The binder covered a surface made mostly of a loop and two short helical stretches, with exposed backbone and nonpolar side chains in the middle and a cluster of acidic residues at one edge. That surface belonged to a Cupin 2 conserved barrel domain-containing protein from Actinomycetota, and the binder was an 84-residue minibinder.

Target sequence: MHVSTSDLPIKMNALGAVARHQGDFGTAFGTLAAEHLVLATGVDVAPLLAGLDDGLCFAPHWGYLIRGRVVVTYGDGSTEVCDAGQCVHWPAGHTVRVEDEAEIVMFSPAAEHHAVMNHMLGVLATIPA

Starting binder: SEEKFQRALDTFRAQMIFIVLIFEATDDDKIKRFLYGNAVDKLELFREYVERYGRGDPRAKSLDAEFEAYVEALRRDVEERAAQ

Predicted starting complex, target first:
């Protein structure tokens, strides 16, 4: 899912403070990992997921797209276009490709993210330097 | 910009070569078919990008020929293994 920051419901607008809040933005448990990603146009994570079930990332992600455009593909073949200025939540079972050079901050459950990252590093390690 | 375009070409090439290298490093037919699909999709996306931002660019034309050769080689391997 995605939402523009301007579309988040106002919870407070008083005394020079404006706070926007959405309480239903997916489900998370436990310890979170944080990532900052800078990704050139044409980057695609799908080949690094080779060997996972259905070739999909099983770590759900929450984040903010600082700039650019990415396309998320889910296990049912559906796609989601995410643009700069959006809060995002990508449930487990996704891949991501970069349509316009992107900068993203992401948070994910630490155990699932660590497992996916180790898998991707393992795929990278099969390639001679 | 020209810098952004060149960076994109370099990235597309690196990504395609990476797909080929992983494909060659595995004997698993399911993984090979998965990577072949990724290569086909990458070539299509590359052509869409070039049409939008670099139509007629000789670097892009050279890469298209290179990518087409890679995709064809992967297709032959996948088809030969399926015929076993």

Nothing was measured in a laboratory: every structure was predicted, and each effect was judged from the modelled interface.

Binder helix 1 ran from the acidic edge at target D100 and E101, across the loop at target A40 to D44, to a nonpolar patch around target P47, L48 and I127. Helix 2 lay beside it and reached target A46, A50 and G55. Each step edited the baseline, meaning the best design so far. Target residues are labelled as such, and all others belong to the binder.

## Step 1: L35Y+Y49Q

Both edits were on helix 2, where L35 had rested against target P47 and Y49 against target T41. Predicted affinity fell sharply, and the starting design remained the baseline.

The variant could not be placed reliably on the target, so its contacts were unknown. A tyrosine may have been too bulky for the space beside target P47, but the two edits could not be judged separately.

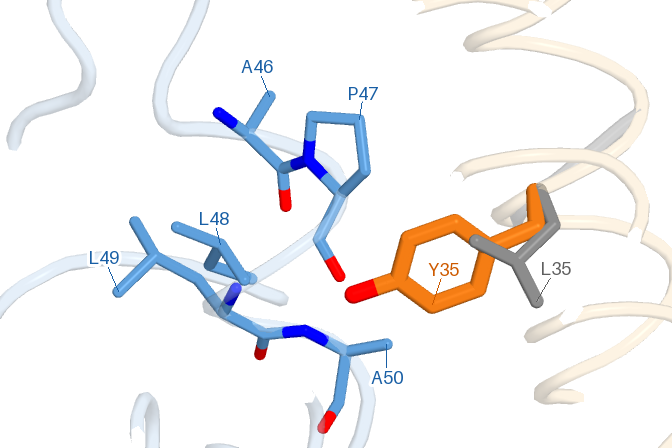
L35Y, laid onto the earlier design's pose, with the old side chain in gray, the new one in orange and target A46 to A50 in blue. Dashes in these pictures mark polar contacts in a single prediction; only those that persist from model to model count as bonds in the text.

## Step 2: R7K+Q15W

On helix 1, R7 had formed a salt bridge with target E101, while Q15 had touched target V43 and hydrogen-bonded to the backbone of target D44. The pair was predicted to be harmless but no real gain, and it was not kept.

K7 preserved the salt bridge. W15 spread over target L15, V43, D44, P47 and L48 and bonded to the backbone of target L15 instead, while I22 lost target P47. The gains and losses may simply have cancelled.

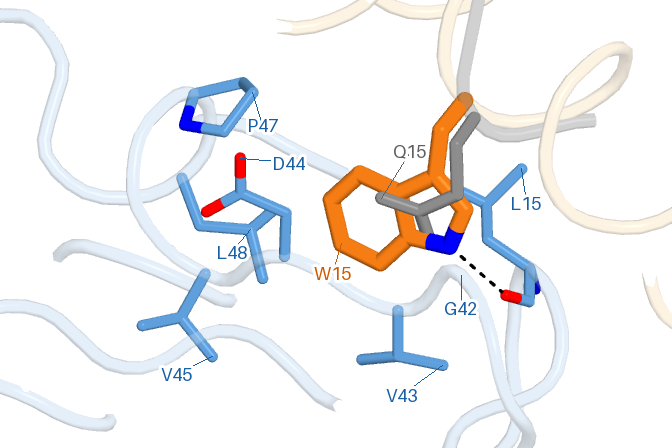
Q15W beside target L15, V43, D44, P47 and L48.

## Step 3: I22L+Y49T

I22 on helix 1 had sat among target P47, V123 and I127, and Y49 had lain on target T41. Together these edits were predicted to stabilize the complex, and the variant became the baseline.

Both new residues kept the same partners. Elsewhere F12 gained target T41, a few packing contacts dropped away, and E48 came close to the like charge of target E99. A subtly better fit was possible, but the contacts did not explain the gain or show which edit supplied it.

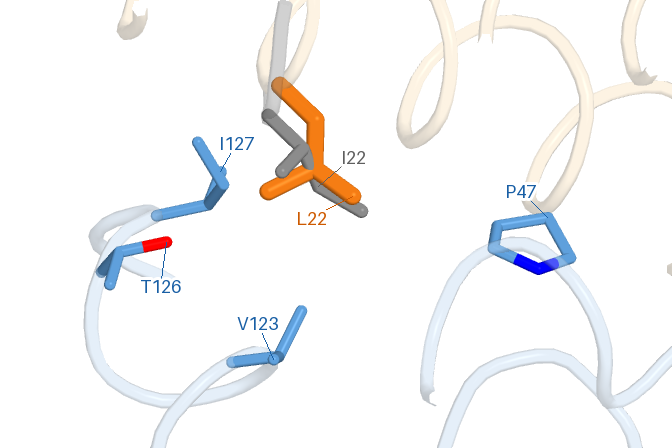
I22L among target P47, V123, T126 and I127.

## Step 4: F12A+F18W

Two rings on helix 1 were replaced. F12 had covered target T41 and G42, and F18 had nestled among target L15, L48, V123, L124 and I127. Predicted affinity fell, so both phenylalanines stayed.

A12 made no lasting contact, whereas W18 kept most of the nonpolar patch, exchanging target L15 for target P47. A glycine leaves its backbone open for a flat ring to lie on, so uncovering target G42 was a plausible cost, though the larger W18 could also have contributed. A new salt bridge from R52 to target E99 did not make up the difference.

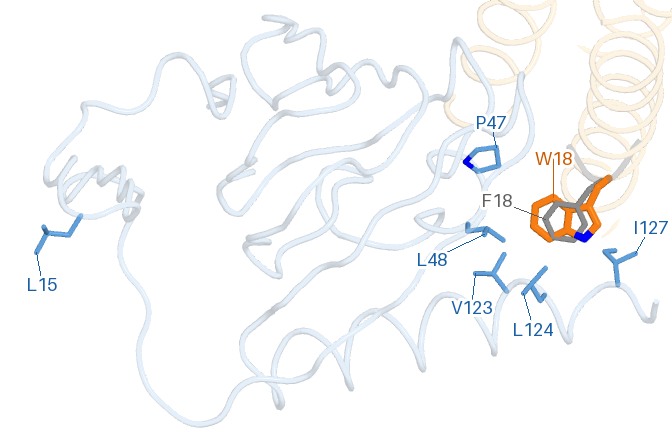
F18W among target L15, P47, L48, V123, L124 and I127.

## Step 5: N38D

N38 on helix 2 had lain against target A46 and P47. Changing it to aspartate was predicted to be very harmful, and the baseline stood.

No dependable bound arrangement emerged. Aspartate is nearly the same shape as asparagine, but it carries a negative charge and its side chain cannot donate a hydrogen bond. Burying that charge against nonpolar residues, on a surface that also carried target D44, was the likely problem.

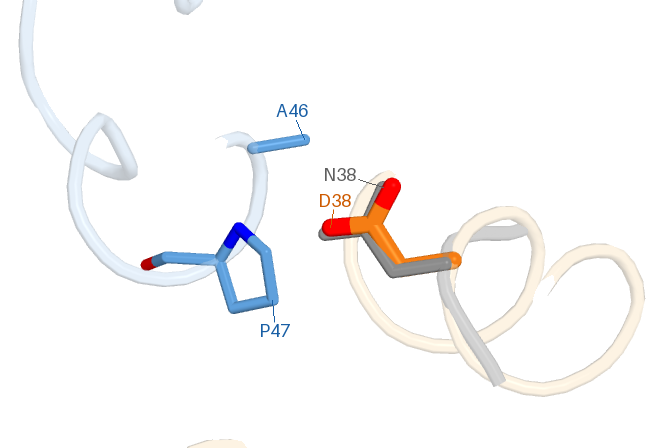
N38D next to target A46 and P47.

## Step 6: L21K

L21 on helix 1 had touched only target I127, at the rim of the interface. With lysine there, predicted affinity rose, and the edit was carried forward.

K21 still leaned on target I127 and formed no new salt bridge, so the contacts offered no clear explanation. Lysine may have suited the rim because its carbon chain can pack while its charged tip stays in water.

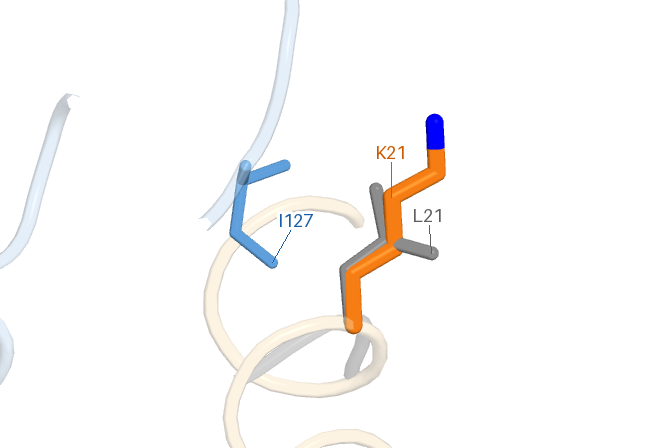
L21K next to target I127.

## Step 7: F12W+I19H

F12 had covered target T41 and G42, and I19, further along helix 1, had met target P47. The combination was predicted to destabilize the complex and was dropped.

W12 held only target G42, and H19 stayed on target P47. K42 traded its hydrogen bond to the backbone of target G42 for a salt bridge with target D44, and Q15 bonded to that glycine instead. The larger ring may have fitted the loop less well, or the polar histidine may have been a poorer partner for proline.

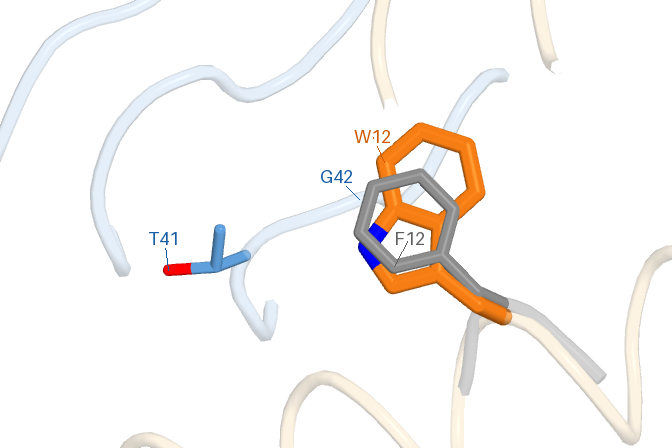
F12W beside target T41 and G42.

## Step 8: R7N

R7 had paired its positive charge with target E101 at the acidic edge. Asparagine in its place lowered predicted affinity, leaving the baseline unchanged.

N7 only grazed target A40 and E101. K4 also lost its salt bridge with target D100 and came near the like charge of target R67, and F12 slipped off target T41. Since lysine had kept the bridge in step 2, position 7 seemed to need a long, positively charged side chain.

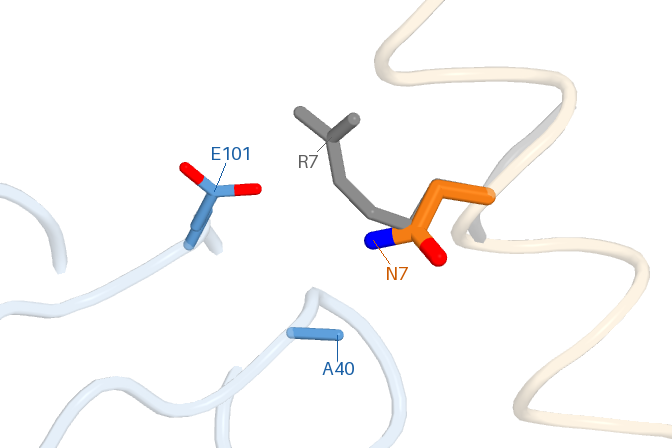
R7N near target A40 and E101.

## Step 9: Q15Y

Q15 had rested on target V43 and bonded to the backbone of target D44. Tyrosine here was predicted to be harmful, so glutamine was retained.

Y15 kept both interactions and added packing against target D44 and P47, and other contacts appeared nearby. These changes did not account for the loss. A larger set of contacts can conceal strain or the cost of removing water from polar groups.

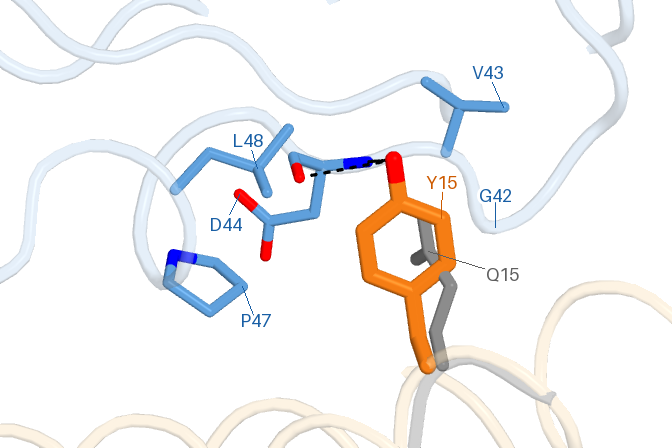
Q15Y beside target G42, V43, D44, P47 and L48.

## Step 10: F34I

The ring of F34 on helix 2 had lain across target A46, A50 and G55. Predicted affinity fell steeply with isoleucine, and the edit was discarded.

I34 had no persistent contact with the target. Alanine and glycine offer little side chain to meet a partner, so the binder probably had to supply the reach and breadth, which a shorter, branched residue could not do.

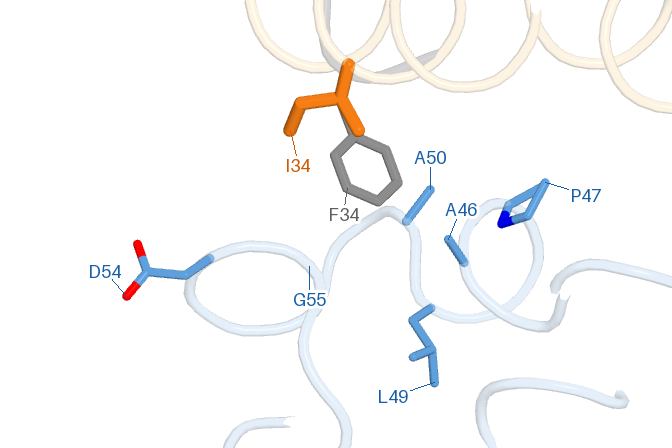
F34I facing target A46, A50 and G55.

## Step 11: L22F

In the current baseline, L22 had contacted target V123 and I127. Enlarging it to phenylalanine was predicted to destabilize the complex, and leucine stayed.

F22 kept both partners and reached target A50, while F18 gained target P47. Once again, added contacts did not explain the result. The site had accepted isoleucine and leucine, so a rigid ring may have crowded it.

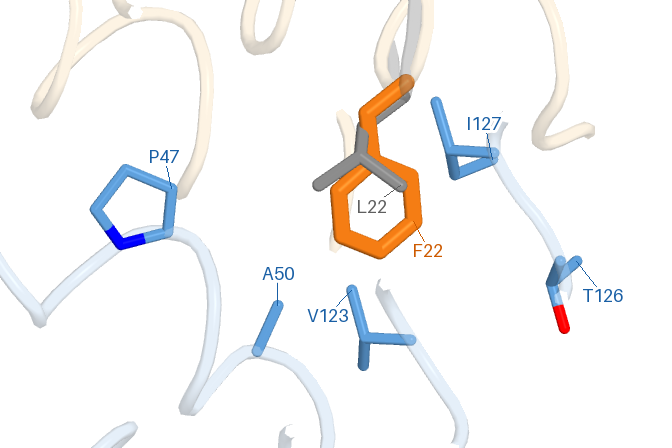
L22F among target P47, A50, V123, T126 and I127.

## Step 12: E2R+Q15N

E2, near the start of helix 1, had made no regular contact with the target, while Q15 had engaged target V43 and the backbone of target D44. Predicted affinity went down, and neither edit was kept.

R2 likewise found no partner. N15 merely brushed target G42, V43 and D44, without the hydrogen bond. Being one carbon shorter, it probably could not reach the loop, although an effect of the charge reversal at position 2 could not be excluded.

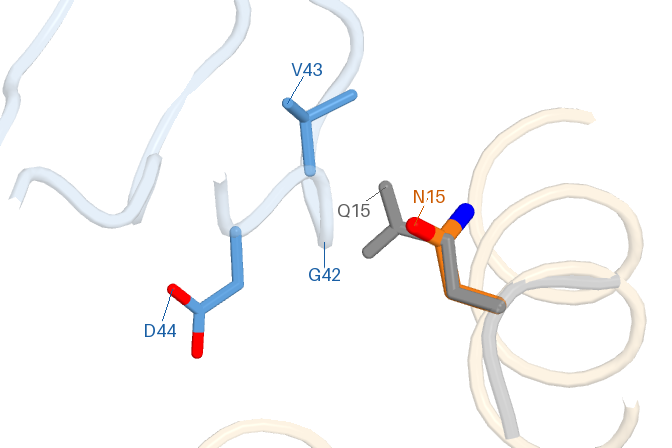
Q15N beside target G42, V43 and D44.

## Step 13: I31H+Y53N

These residues sat toward opposite ends of helix 2, where I31 had lightly touched target A50 and G51, and Y53 had skimmed target E99 and D100. The pair was predicted to be harmful, and the baseline held.

H31 kept only a faint contact with target G51, and N53 had no steady one, though R52 gained a hydrogen bond to the backbone of target E99. Such small changes left the cause unclear. Either original residue might have helped support the binder's own fold.

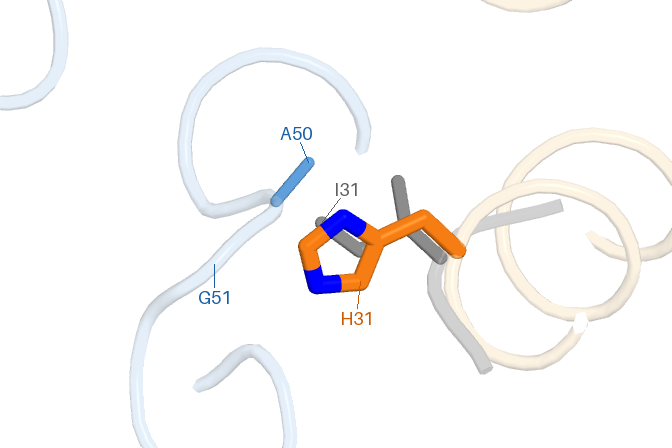
I31H near target A50 and G51.

## Step 14: F34Y+K42M

On helix 2, F34 had covered target A46, A50 and G55, and K42 had hydrogen-bonded to the backbone of target G42. Predicted affinity rose, and both edits entered the baseline.

Y34 preserved the ring's packing and added hydrogen bonds to the backbone of target A46 and G55. M42 only grazed target G42 and D44. F18 and L22 both gained target P47, while Q15 lost its bond to target D44. Tyrosine's pairing with exposed backbone was an attractive explanation, but neither edit was tried alone.

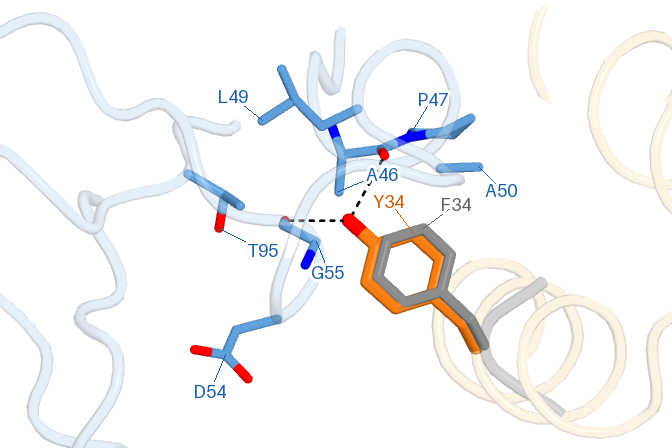
F34Y facing target A46, A50, D54 and G55.

## Step 15: K21I

K21 had leaned on target I127 at the rim. Isoleucine there was predicted to destabilize the complex severely, so lysine remained.

The prediction gave no trustworthy placement from which to read contacts. Both leucine and isoleucine had now fared worse than lysine, suggesting that this position preferred a flexible, charged residue to a purely nonpolar one. The size of the loss remained unexplained.

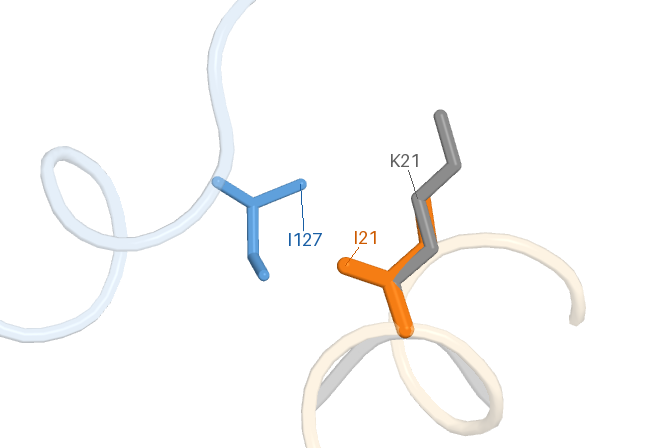
K21I, laid onto the earlier design's pose, next to target I127.

## Step 16: L45S

L45 on helix 2 had pressed against target E99. Serine was predicted to be helpful, and this variant became the baseline.

S45 made only a glancing contact with target R97. R52 now lay against target E99, and Q15 bonded to the backbone of both target G42 and D44, although T11, F12 and F18 each lost some packing. Removing a nonpolar side chain from beside charged residues may have let the polar partners settle more favorably.

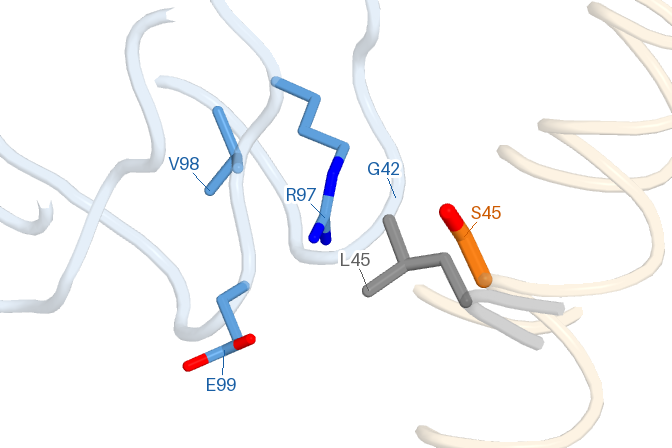
L45S near target G42, R97, V98 and E99.

## What the predictions favored

The best design came from step 16 and carried L21K+I22L+F34Y+K42M+L45S+Y49T. Its predicted affinity was far above that of the start, and its interface was modelled with confidence.

Final binder: SEEKFQRALDTFRAQMIFIVKLFEATDDDKIKRYLYGNAVDMLESFRETVERYGRGDPRAKSLDAEFEAYVEALRRDVEERAAQ

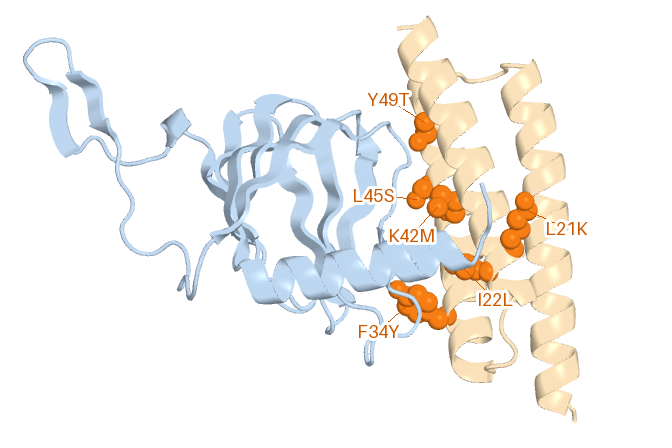
The whole final complex, with the target in pale blue, the binder in pale orange and the side chains that differ from the start as orange spheres.

At the acidic edge, the predictions favored long, positive side chains: K4, R7 and R52 paired with target D100, E101 and E99, respectively. Nearby, a small polar serine was preferred to leucine at position 45. Along the loop, they favored F12 over target G42 and a glutamine at 15 long enough to bond to the backbone, with A8, T11 and T49 packing alongside.

On the nonpolar patch, the favored residues were F18, I19 and a medium-sized aliphatic side chain at 22, bordered by lysine at 21. Helix 2 did best with a neutral asparagine at 38 and an aromatic ring at 34, where tyrosine could also bond to the target's backbone.

The predictions argued most strongly against a negative charge at 38, isoleucine at 21 or 34, and the pair L35Y+Y49Q. They also disfavored losing the charge at 7 and placing tyrosine at 15 or phenylalanine at 22, even though those rings touched more of the target.